Side-chain changes in a minibinder against a bacterial HTH luxR-type domain-containing protein

The starting design is an 82-residue minibinder that lays its third and fourth helices against its target, a bacterial HTH luxR-type domain-containing protein. All structures and outcomes here are computed rather than measured, and may be mistaken.

Target sequence: MALQGQGFSFRDQFSFPDLPPDQSLSHANGLLYSSSLCVLLHQARAGRDLTGLRQGIELANRLIAGALQGQYIIVALEALLLRAQVHAALGNSQASQADYARALELAEPEGFIGVFVEQGPPVAEALANLVEQHRLGAVQPVYVEHILAAFSRLRPPGAARGEQPAPSALIEPLTGRELDVLRSMAEGLKYKEIAARLFISLNTVRFHVKAIYGKLNVNNRTQAIEVARQLRIL

Starting design: MAEKEIKEFLKTLEEAFEEIENGGDGKAIKKFFKNEEELIRLIREGHRIFRRLLQSGESSDELVKLFLKYLQRMWYLLEIRK

Co-folded model of the target and the binder:
């Protein structure tokens, strides 16, 4: 009926199950722990709660280990990026940079982009700094530049008040997941291969493809890729 | 905008849980007992919405409390699937 046991708590408002350091995750609870970590970071920043930030490090450590053990790479990437942000808030800049670099290294073989873009502007700034400081290790700078370009193209800049944009100002931006699917399509991958690459179901791939076609106002794969290149999304 | 979107999402979800708490049969929630993909989709959508909101700087203490209630409800759903 109700959740049992004691885990992590946020200011006496909510507690959730403990995550043992070496336990693998399910897909569903990995997402819930990731969501909980987002709130922890937000509250700790707002309240300047050093204890909460250190609690966040502990949760992130366990979440990364569990996600890697369960082979949920996207969850592991999100947790690394969140831990990097917690480290930054604690003033641990070297640890923060190490986490960003590790996330890039883990993501590069599959070319993941969306997981970085969905984190928002702080990640873009951190990645740009790694490139500028030459702290990418073996990660190719062109991969990181591609990620950074995706931040710019996913949300067109707002016009100044009174400035009228081009006639197509109503085009909805793609989500990070949709961008990942679109890039896989542009590489020639079939839907089943995209599903395997992104660790999602075939039905979920089809759902994203339909969303992409609607947002780009196209009817097929060739049109989607062409429009995306014209808009510099690819 | 994101604040309004997430309040509407949470309101719908909370109405379903209030039915259970008030002795209802929980029909609106029971579909998640047998369909893990739908539960994962619900969790992912909530995660996406809240991440965007928390990163935008438009969040408030009230909205964070609503998200904590959302997390509590999602953990409950995961528990009762056992």
């Amino acid at each position: 009926m109700a959740l049992q046991g004691q885990g992590f708590s946020f200011r006496d408002q909510f507690s959730f199950p403990d995550l043992p350091p070496d336990q693998s995750l399910s897909h569903a609870n990995g997402l819930l722990y990731s969501s909980s970590l987002c709130v922890l970071l937000h509250q700790a920043r707002a309240g300047r709660d050093l204890t909460g930030l250190r609690q966040g490090i502990e949760l992130a450590n366990r979440l990364i280990a569990g996600a890697l053990q369960g082979q949920y790479i996207i969850v592991a990437l999100e947790a690394l990026l969140l831990r990097a942000q917690v480290h930054a808030a604690l003033g641990n800049s070297q640890a923060s940079q190490a986490d960003y670099a590790r996330a890039l290294e883990l993501a590069e073989p599959e070319g993941f982009i969306g997981v970085f873009v969905e984190q928002g502007p702080p990640v873009a700034e951190a990645l740009a700094n790694l490139v500028e400081q030459h702290r990418l290790g073996a990660v190719q700078p062109v991969y990181v530049e591609h990620i950074l370009a995706a931040f710019s193209r996913l949300r067109p800049p707002g016009a100044a008040r009174g400035e009228q944009p081009a006639p197509s100002a109503l085009i909805e931006p793609l989500t990070g997941r949709e961008l990942d699917v679109l890039r896989s399509m542009a590489e020639g991958l079939k839907y089943k291969e995209i599903a395997a690459r992104l660790f999602i179901s075939l039905n979920t791939v089809r759902f994203h493809v339909k969303a992409i076609y609607g947002k780009l106002n196209v009817n097929n794969r060739t049109q989607a890729i062409e429009v995306a290149r014209q808009l510099r999304i690819l | 905008m994101a604040e309004k979107e997430i309040k509407e999402f949470l309101k719908t979800l909370e109405e379903a849980f209030e039915e259970i708490e008030n002795g209802g049969d929980g029909k609106a929630i029971k579909k998640f007992f047998k369909n893990e993909e739908e539960l994962i989709r619900l969790i992912r959508e909530g995660h996406r919405i809240f991440r965007r909101l928390l990163q935008s700087g438009e969040s408030s203490d009230e909205l964070v409390k609503l998200f904590l209630k959302y997390l509590q409800r999602m953990w409950y759903l995961l528990e009762i699937r056992k």

On binder helix 3, Ile40 and Ile43 cover the target's His27, Ala28, Leu31 and Leu32, while His47 hydrogen-bonds to target Ser35, and Arg51 and Gln55 to target Gln119. Helix 4 presents a largely hydrophobic face, with Trp75 lodged among the target's Phe14, Phe16, Pro17, Asn29, Leu32 and Tyr33. Each design is made from, and compared with, the best binder so far, called the incumbent.

1. Arg52→Glu/Leu54→Val/Ile80→Trp gives a large predicted loss. Of these positions, only Leu54 has steady contacts in the incumbent, with target Cys38, Val39 and His42. Shortening it may cost packing, but the variant cannot be placed reliably, so the cause is uncertain.

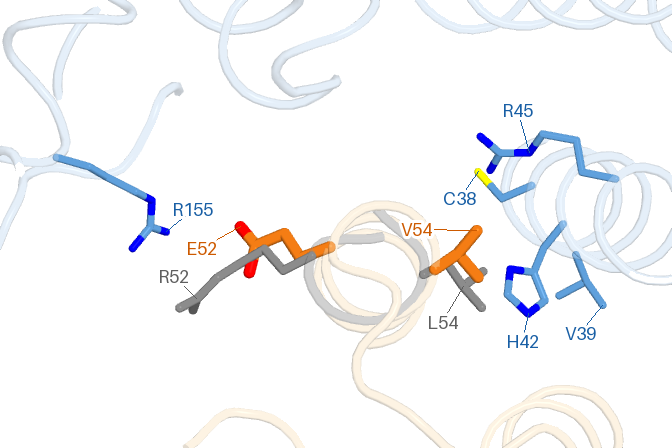
Leu54→Val/Arg52→Glu laid onto the earlier pose, with old side chains gray, new ones orange and target residues, including Cys38, Val39 and His42, blue. Here and below, any dashes link polar atoms that lie close in one sampled model; a bond that most other predictions lack is treated as absent in the text.

2. Glu18→Ala/Ile40→Val/His47→Lys scores below the incumbent. Lys47 gives up histidine's hydrogen bond to target Ser35 for one to Ser34 and a salt bridge with Glu78, and the binder shifts. Val40 keeps the isoleucine's partners and position 18 lies outside the interface, making the lysine the likeliest cause.

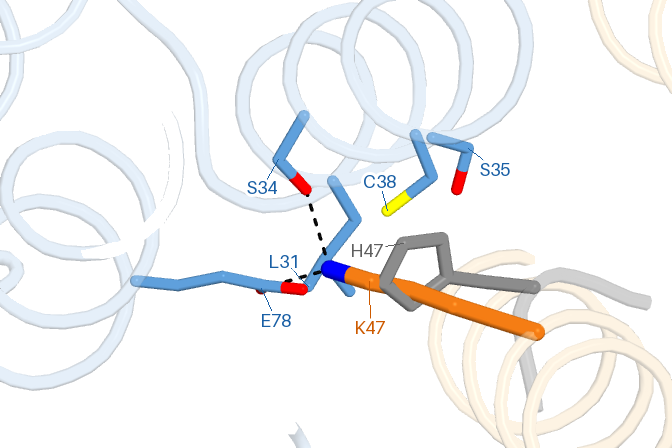
His47→Lys beside target Ser34, Ser35 and Glu78.

3. Trp75→Phe/Leu77→Val/Leu78→Val brings a large predicted gain and becomes the incumbent. Phe75 retains target Phe16, Pro17, Leu32 and Tyr33 but releases Phe14 and Asn29. Val78 only grazes the surface that leucine covered, and position 77 makes no lasting contact. Smaller side chains may let helix 4 settle better, although no single change can be credited.

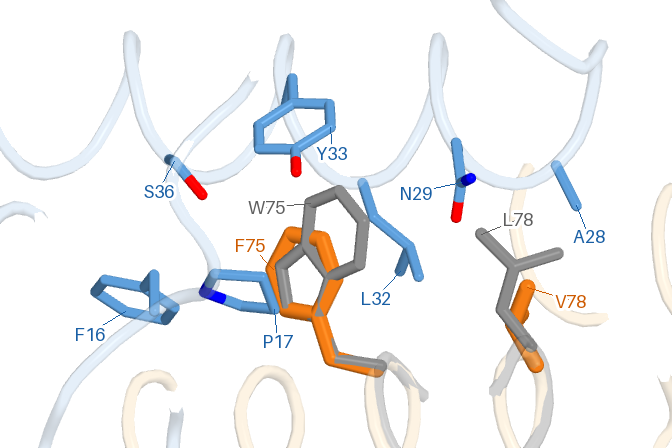
Trp75→Phe/Leu78→Val near target Phe16, Pro17, Leu32 and Tyr33, with the old binder laid onto the new pose.

4. With Gly46→Ala/Arg51→Phe/Ser60→Thr, predicted binding is much weaker. The incumbent's Arg51 now forms salt bridges with target Glu78 and Glu118 and hydrogen-bonds to the latter's backbone. Phenylalanine rests against target Cys38, Glu118 and Gln119 but cannot pair with a charge. This probably explains the loss, since neither of the other positions engages the target.

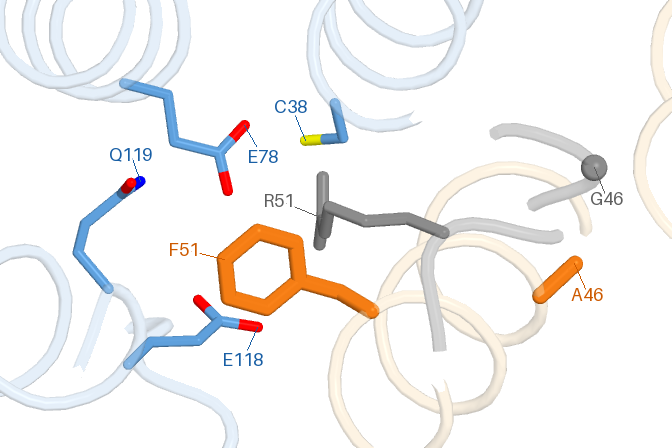
Arg51→Phe/Gly46→Ala with target Cys38, Glu78, Glu118 and Gln119.

5. Phe75→Met is predicted to destabilize the complex severely. Methionine keeps target Leu32 and Tyr33 and reaches Phe14, but loses Phe16 and Pro17. A flexible chain seems a poor substitute for a flat ring against these aromatic and proline surfaces.

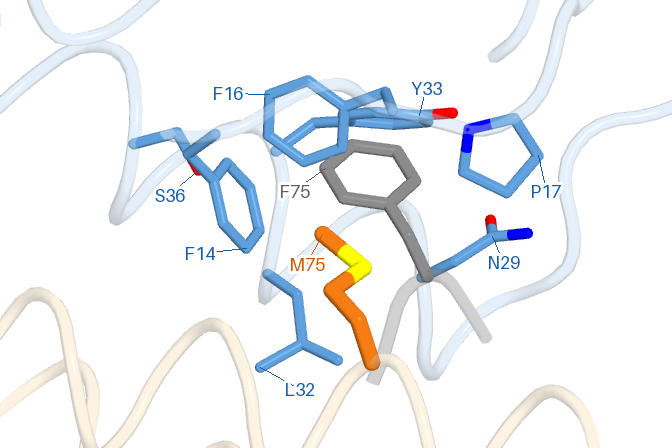
Phe75→Met among target Phe14, Phe16, Pro17, Leu32 and Tyr33.

6. With Leu68→Thr, the modelled interface improves, and the change is carried forward. Leucine touches target Phe14, Phe16 and Val39, whereas threonine touches only Phe14. The binder shifts, and its Phe50 takes over target Cys38 and Val39 from its Leu54. The benefit may come from this reseating more than from threonine's own contact.

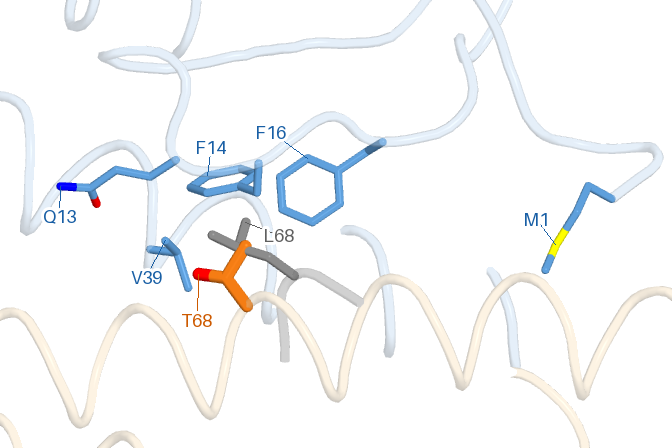
Leu68→Thr near target Phe14, Phe16 and Val39.

7. Arg41→Glu/Glu45→Thr/Arg51→Phe produces a predicted loss. Previously unengaged, positions 41 and 45 now meet the target: Glu41 pairs with its Lys215 but approaches its like-charged Glu172 and Glu178, and Thr45 touches its Phe207 and Ala211. These additions apparently fail to repay the salt bridges that Phe51 again forfeits.

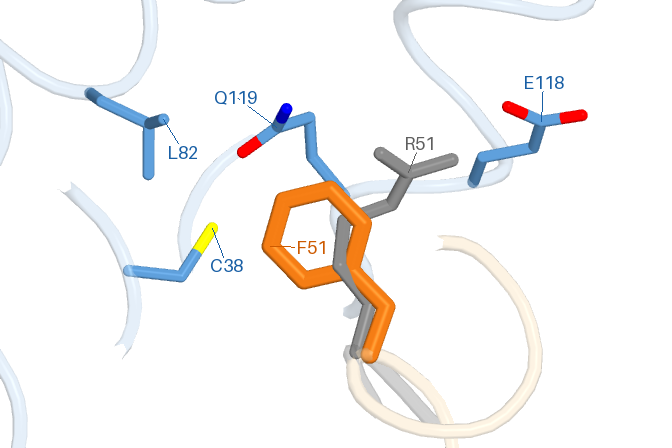
Arg51→Phe near target Cys38, Leu82, Glu118 and Gln119, with the old binder superposed on the new pose.

8. His47→Lys/Arg51→Phe/Ser56→Glu scores far below the incumbent. Lys47 forms a salt bridge with target Glu78 but drops the hydrogen bond to Ser35, while Phe51 exchanges arginine's acidic partners for target Cys38 alone. Glu56 stays clear of the target, so disruption of the polar center is the probable cause.

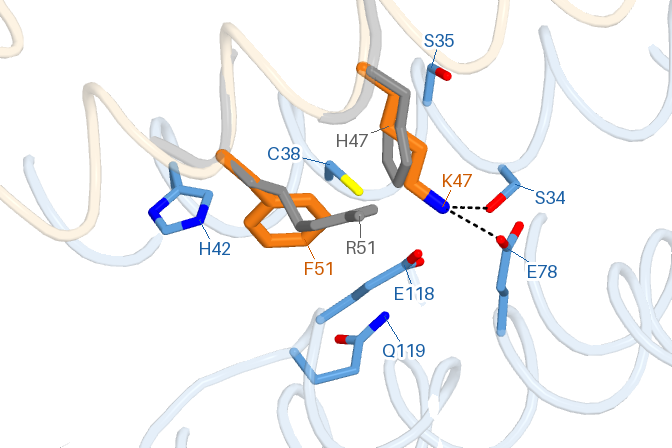
His47→Lys/Arg51→Phe near target Ser35, Cys38, Glu78 and Glu118, with the old binder on the new pose.

9. Glu37→Pro weakens predicted binding. Neither residue makes steady contact with the target, so direct contacts do not explain the result. Proline lacks the backbone hydrogen needed for helical bonding and may distort helix 3, consistent with the shifted pose.

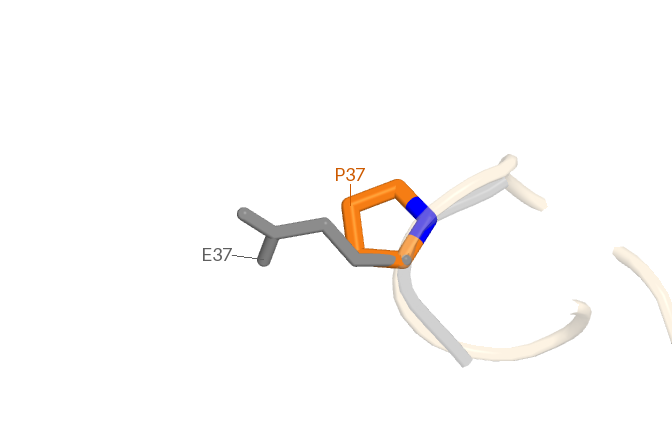
Glu37→Pro, with the old binder on the new pose and no target residue near enough to draw.

10. Under Arg41→His/Arg51→Lys/Leu54→Ser, the modelled interface deteriorates. Lys51 keeps the salt bridge to target Glu78 but loses Glu118, suggesting that charge alone cannot replace arginine's broad guanidinium group. Ser54 still touches target His42, and His41 picks up target Phe207. Binder Arg44 also approaches target Arg177, so repulsion may contribute.

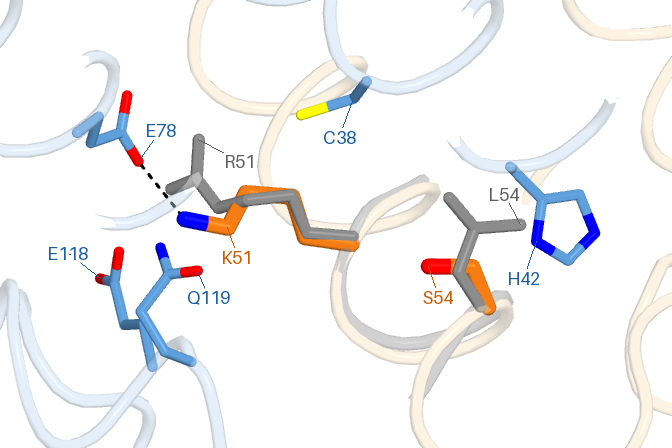
Arg51→Lys/Leu54→Ser near target His42, Glu78 and Glu118, with the old binder on the new pose.

11. Glu37→Ala/His47→Ala/Met74→Trp incurs a large predicted loss, and no dependable binding arrangement emerges. Alanine cannot make histidine's hydrogen bonds to target Ser35 and Glu78, and tryptophan may be too bulky where Met74 meets target Leu32. Their contributions cannot be separated.

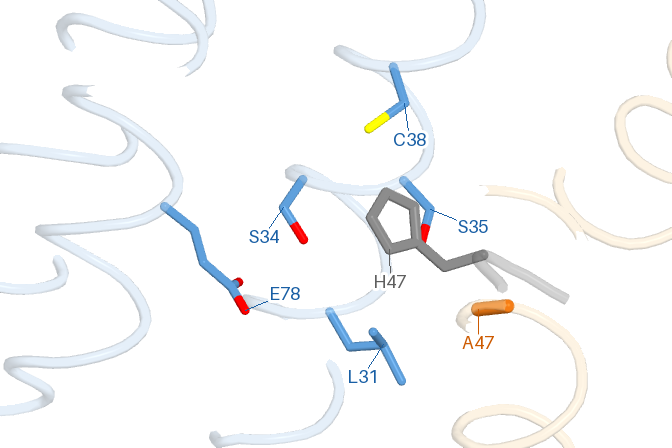
His47→Ala beside target Ser34, Ser35 and Glu78.

12. For Phe75→Tyr, predicted binding is far weaker. Tyrosine gains hydrogen bonds to target Ser36 and the Leu32 backbone but loses contact with Phe16. Accommodating the hydroxyl plausibly displaces the ring and strips water from a polar group, at a cost the new bonds do not cover.

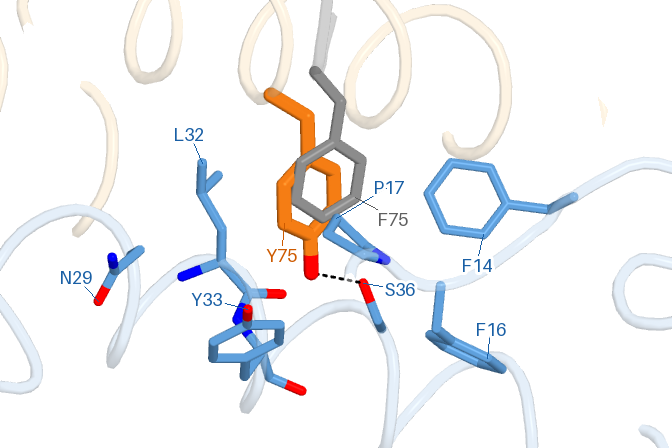
Phe75→Tyr among target Phe16, Pro17, Leu32, Tyr33 and Ser36.

13. His47→Lys/Gln55→Phe/Ser59→Ala is predicted to destabilize the complex greatly. Lys47 again bonds to target Ser34 and Glu78 at the expense of Ser35. Phe55 lies against target Gln119, Gly120 and Pro121 but cannot reproduce glutamine's hydrogen bonds to the Glu118 and Gln119 backbone. Position 59 remains marginal, so the lost polar bonds are the likelier explanation.

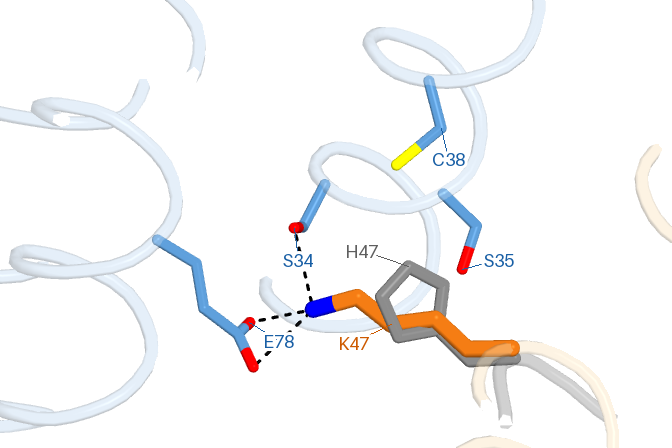
His47→Lys near target Ser34, Ser35 and Glu78, with the old binder on the new pose.

14. Leu71→Phe scores below the incumbent. The ring keeps leucine's contacts with target Ser35 and Ser36 and adds Phe10, Phe14 and Val39, yet binder Phe67 loses its hold on target Ser35. The extra bulk may unseat neighboring side chains.

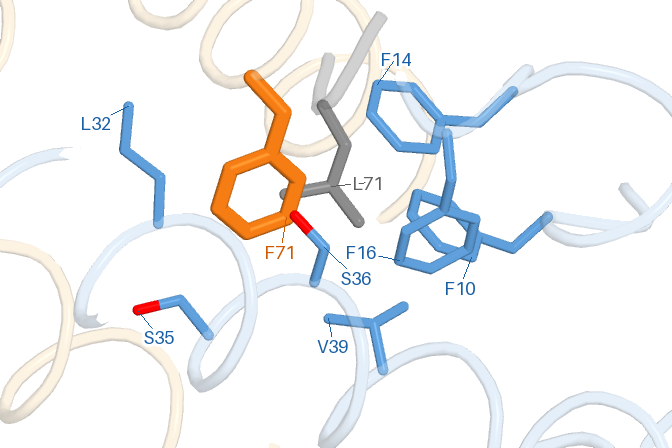
Leu71→Phe among target Phe10, Phe14, Ser35, Ser36 and Val39.

15. Lys65→His leads to a large predicted loss. Lysine only brushes target Gln13 and histidine has no lasting partner, so local contacts explain little. The binder does shift: its Leu54 reclaims target Cys38 and Val39 from its Phe50, reversing the exchange in design 6, and its Arg51 loses the bond to the target's Glu118 backbone.

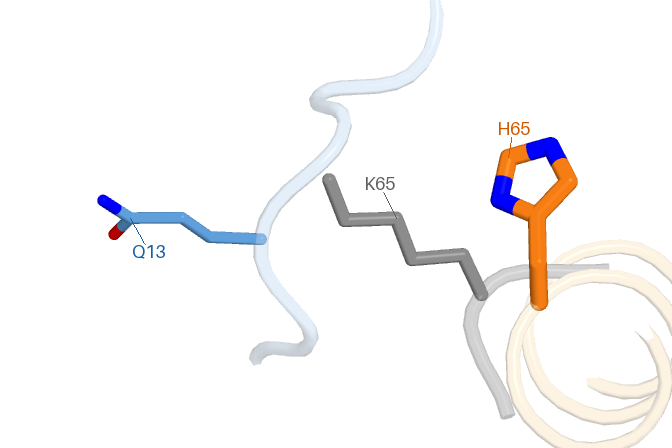
Lys65→His beside target Gln13.

16. With Ile40→His/His47→Glu/Arg48→His, the modelled interface deteriorates sharply, and the binder's placement becomes uncertain. In the incumbent's pose, Glu47 would face the like-charged target Glu78, and His48 would probably surrender arginine's salt bridge to target Glu118. His40 also replaces a nonpolar contact with target His27 and Ala28. Any of these could contribute.

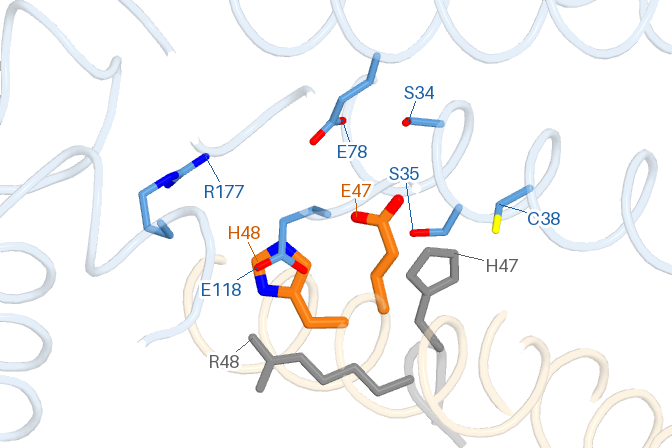
His47→Glu/Arg48→His near target Ser35, Glu78 and Glu118.

The best overall is design 6, which carries Leu68→Thr/Trp75→Phe/Leu77→Val/Leu78→Val. It scores far above the start, and its interface is predicted with confidence.

Final design: MAEKEIKEFLKTLEEAFEEIENGGDGKAIKKFFKNEEELIRLIREGHRIFRRLLQSGESSDELVKLFTKYLQRMFYVVEIRK

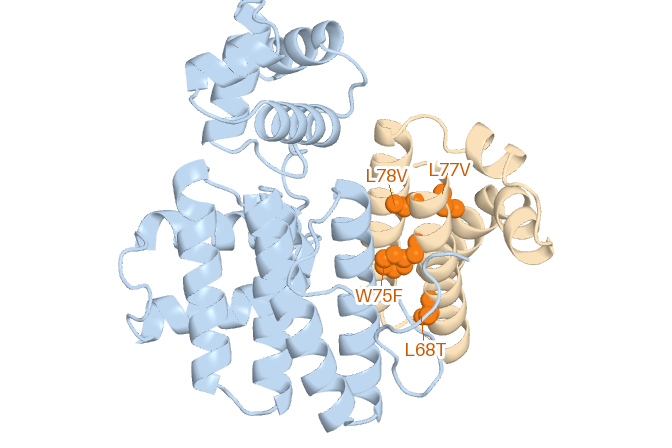
The final complex, with the target pale blue, the binder pale orange and side chains that differ from the start as orange spheres.

On binder helix 3, the predictions favor a polar center matched to the target's serines and acids: His47 for target Ser35 and Glu78, Arg51 for target Glu78 and Glu118, Arg48 for target Glu118, and Gln55 for the nearby target backbone. Every design replacing one of these scores lower, though always with other changes present. The binder's Ile40, Ile43, Phe50 and Leu54 supply nonpolar packing alongside.

On helix 4, the predictions favor fit over bulk. Position 75 does best with phenylalanine against target Phe16, Pro17, Leu32 and Tyr33, and much worse with methionine or tyrosine. Leucine is preferred to phenylalanine at binder position 71, and threonine to leucine at 68, while Val77 and Val78 are supported only together with Phe75. The predictions argue against proline within helix 3, against removing positive charge opposite the target's glutamates, and against assuming that a peripheral binder residue such as Lys65 is free to change.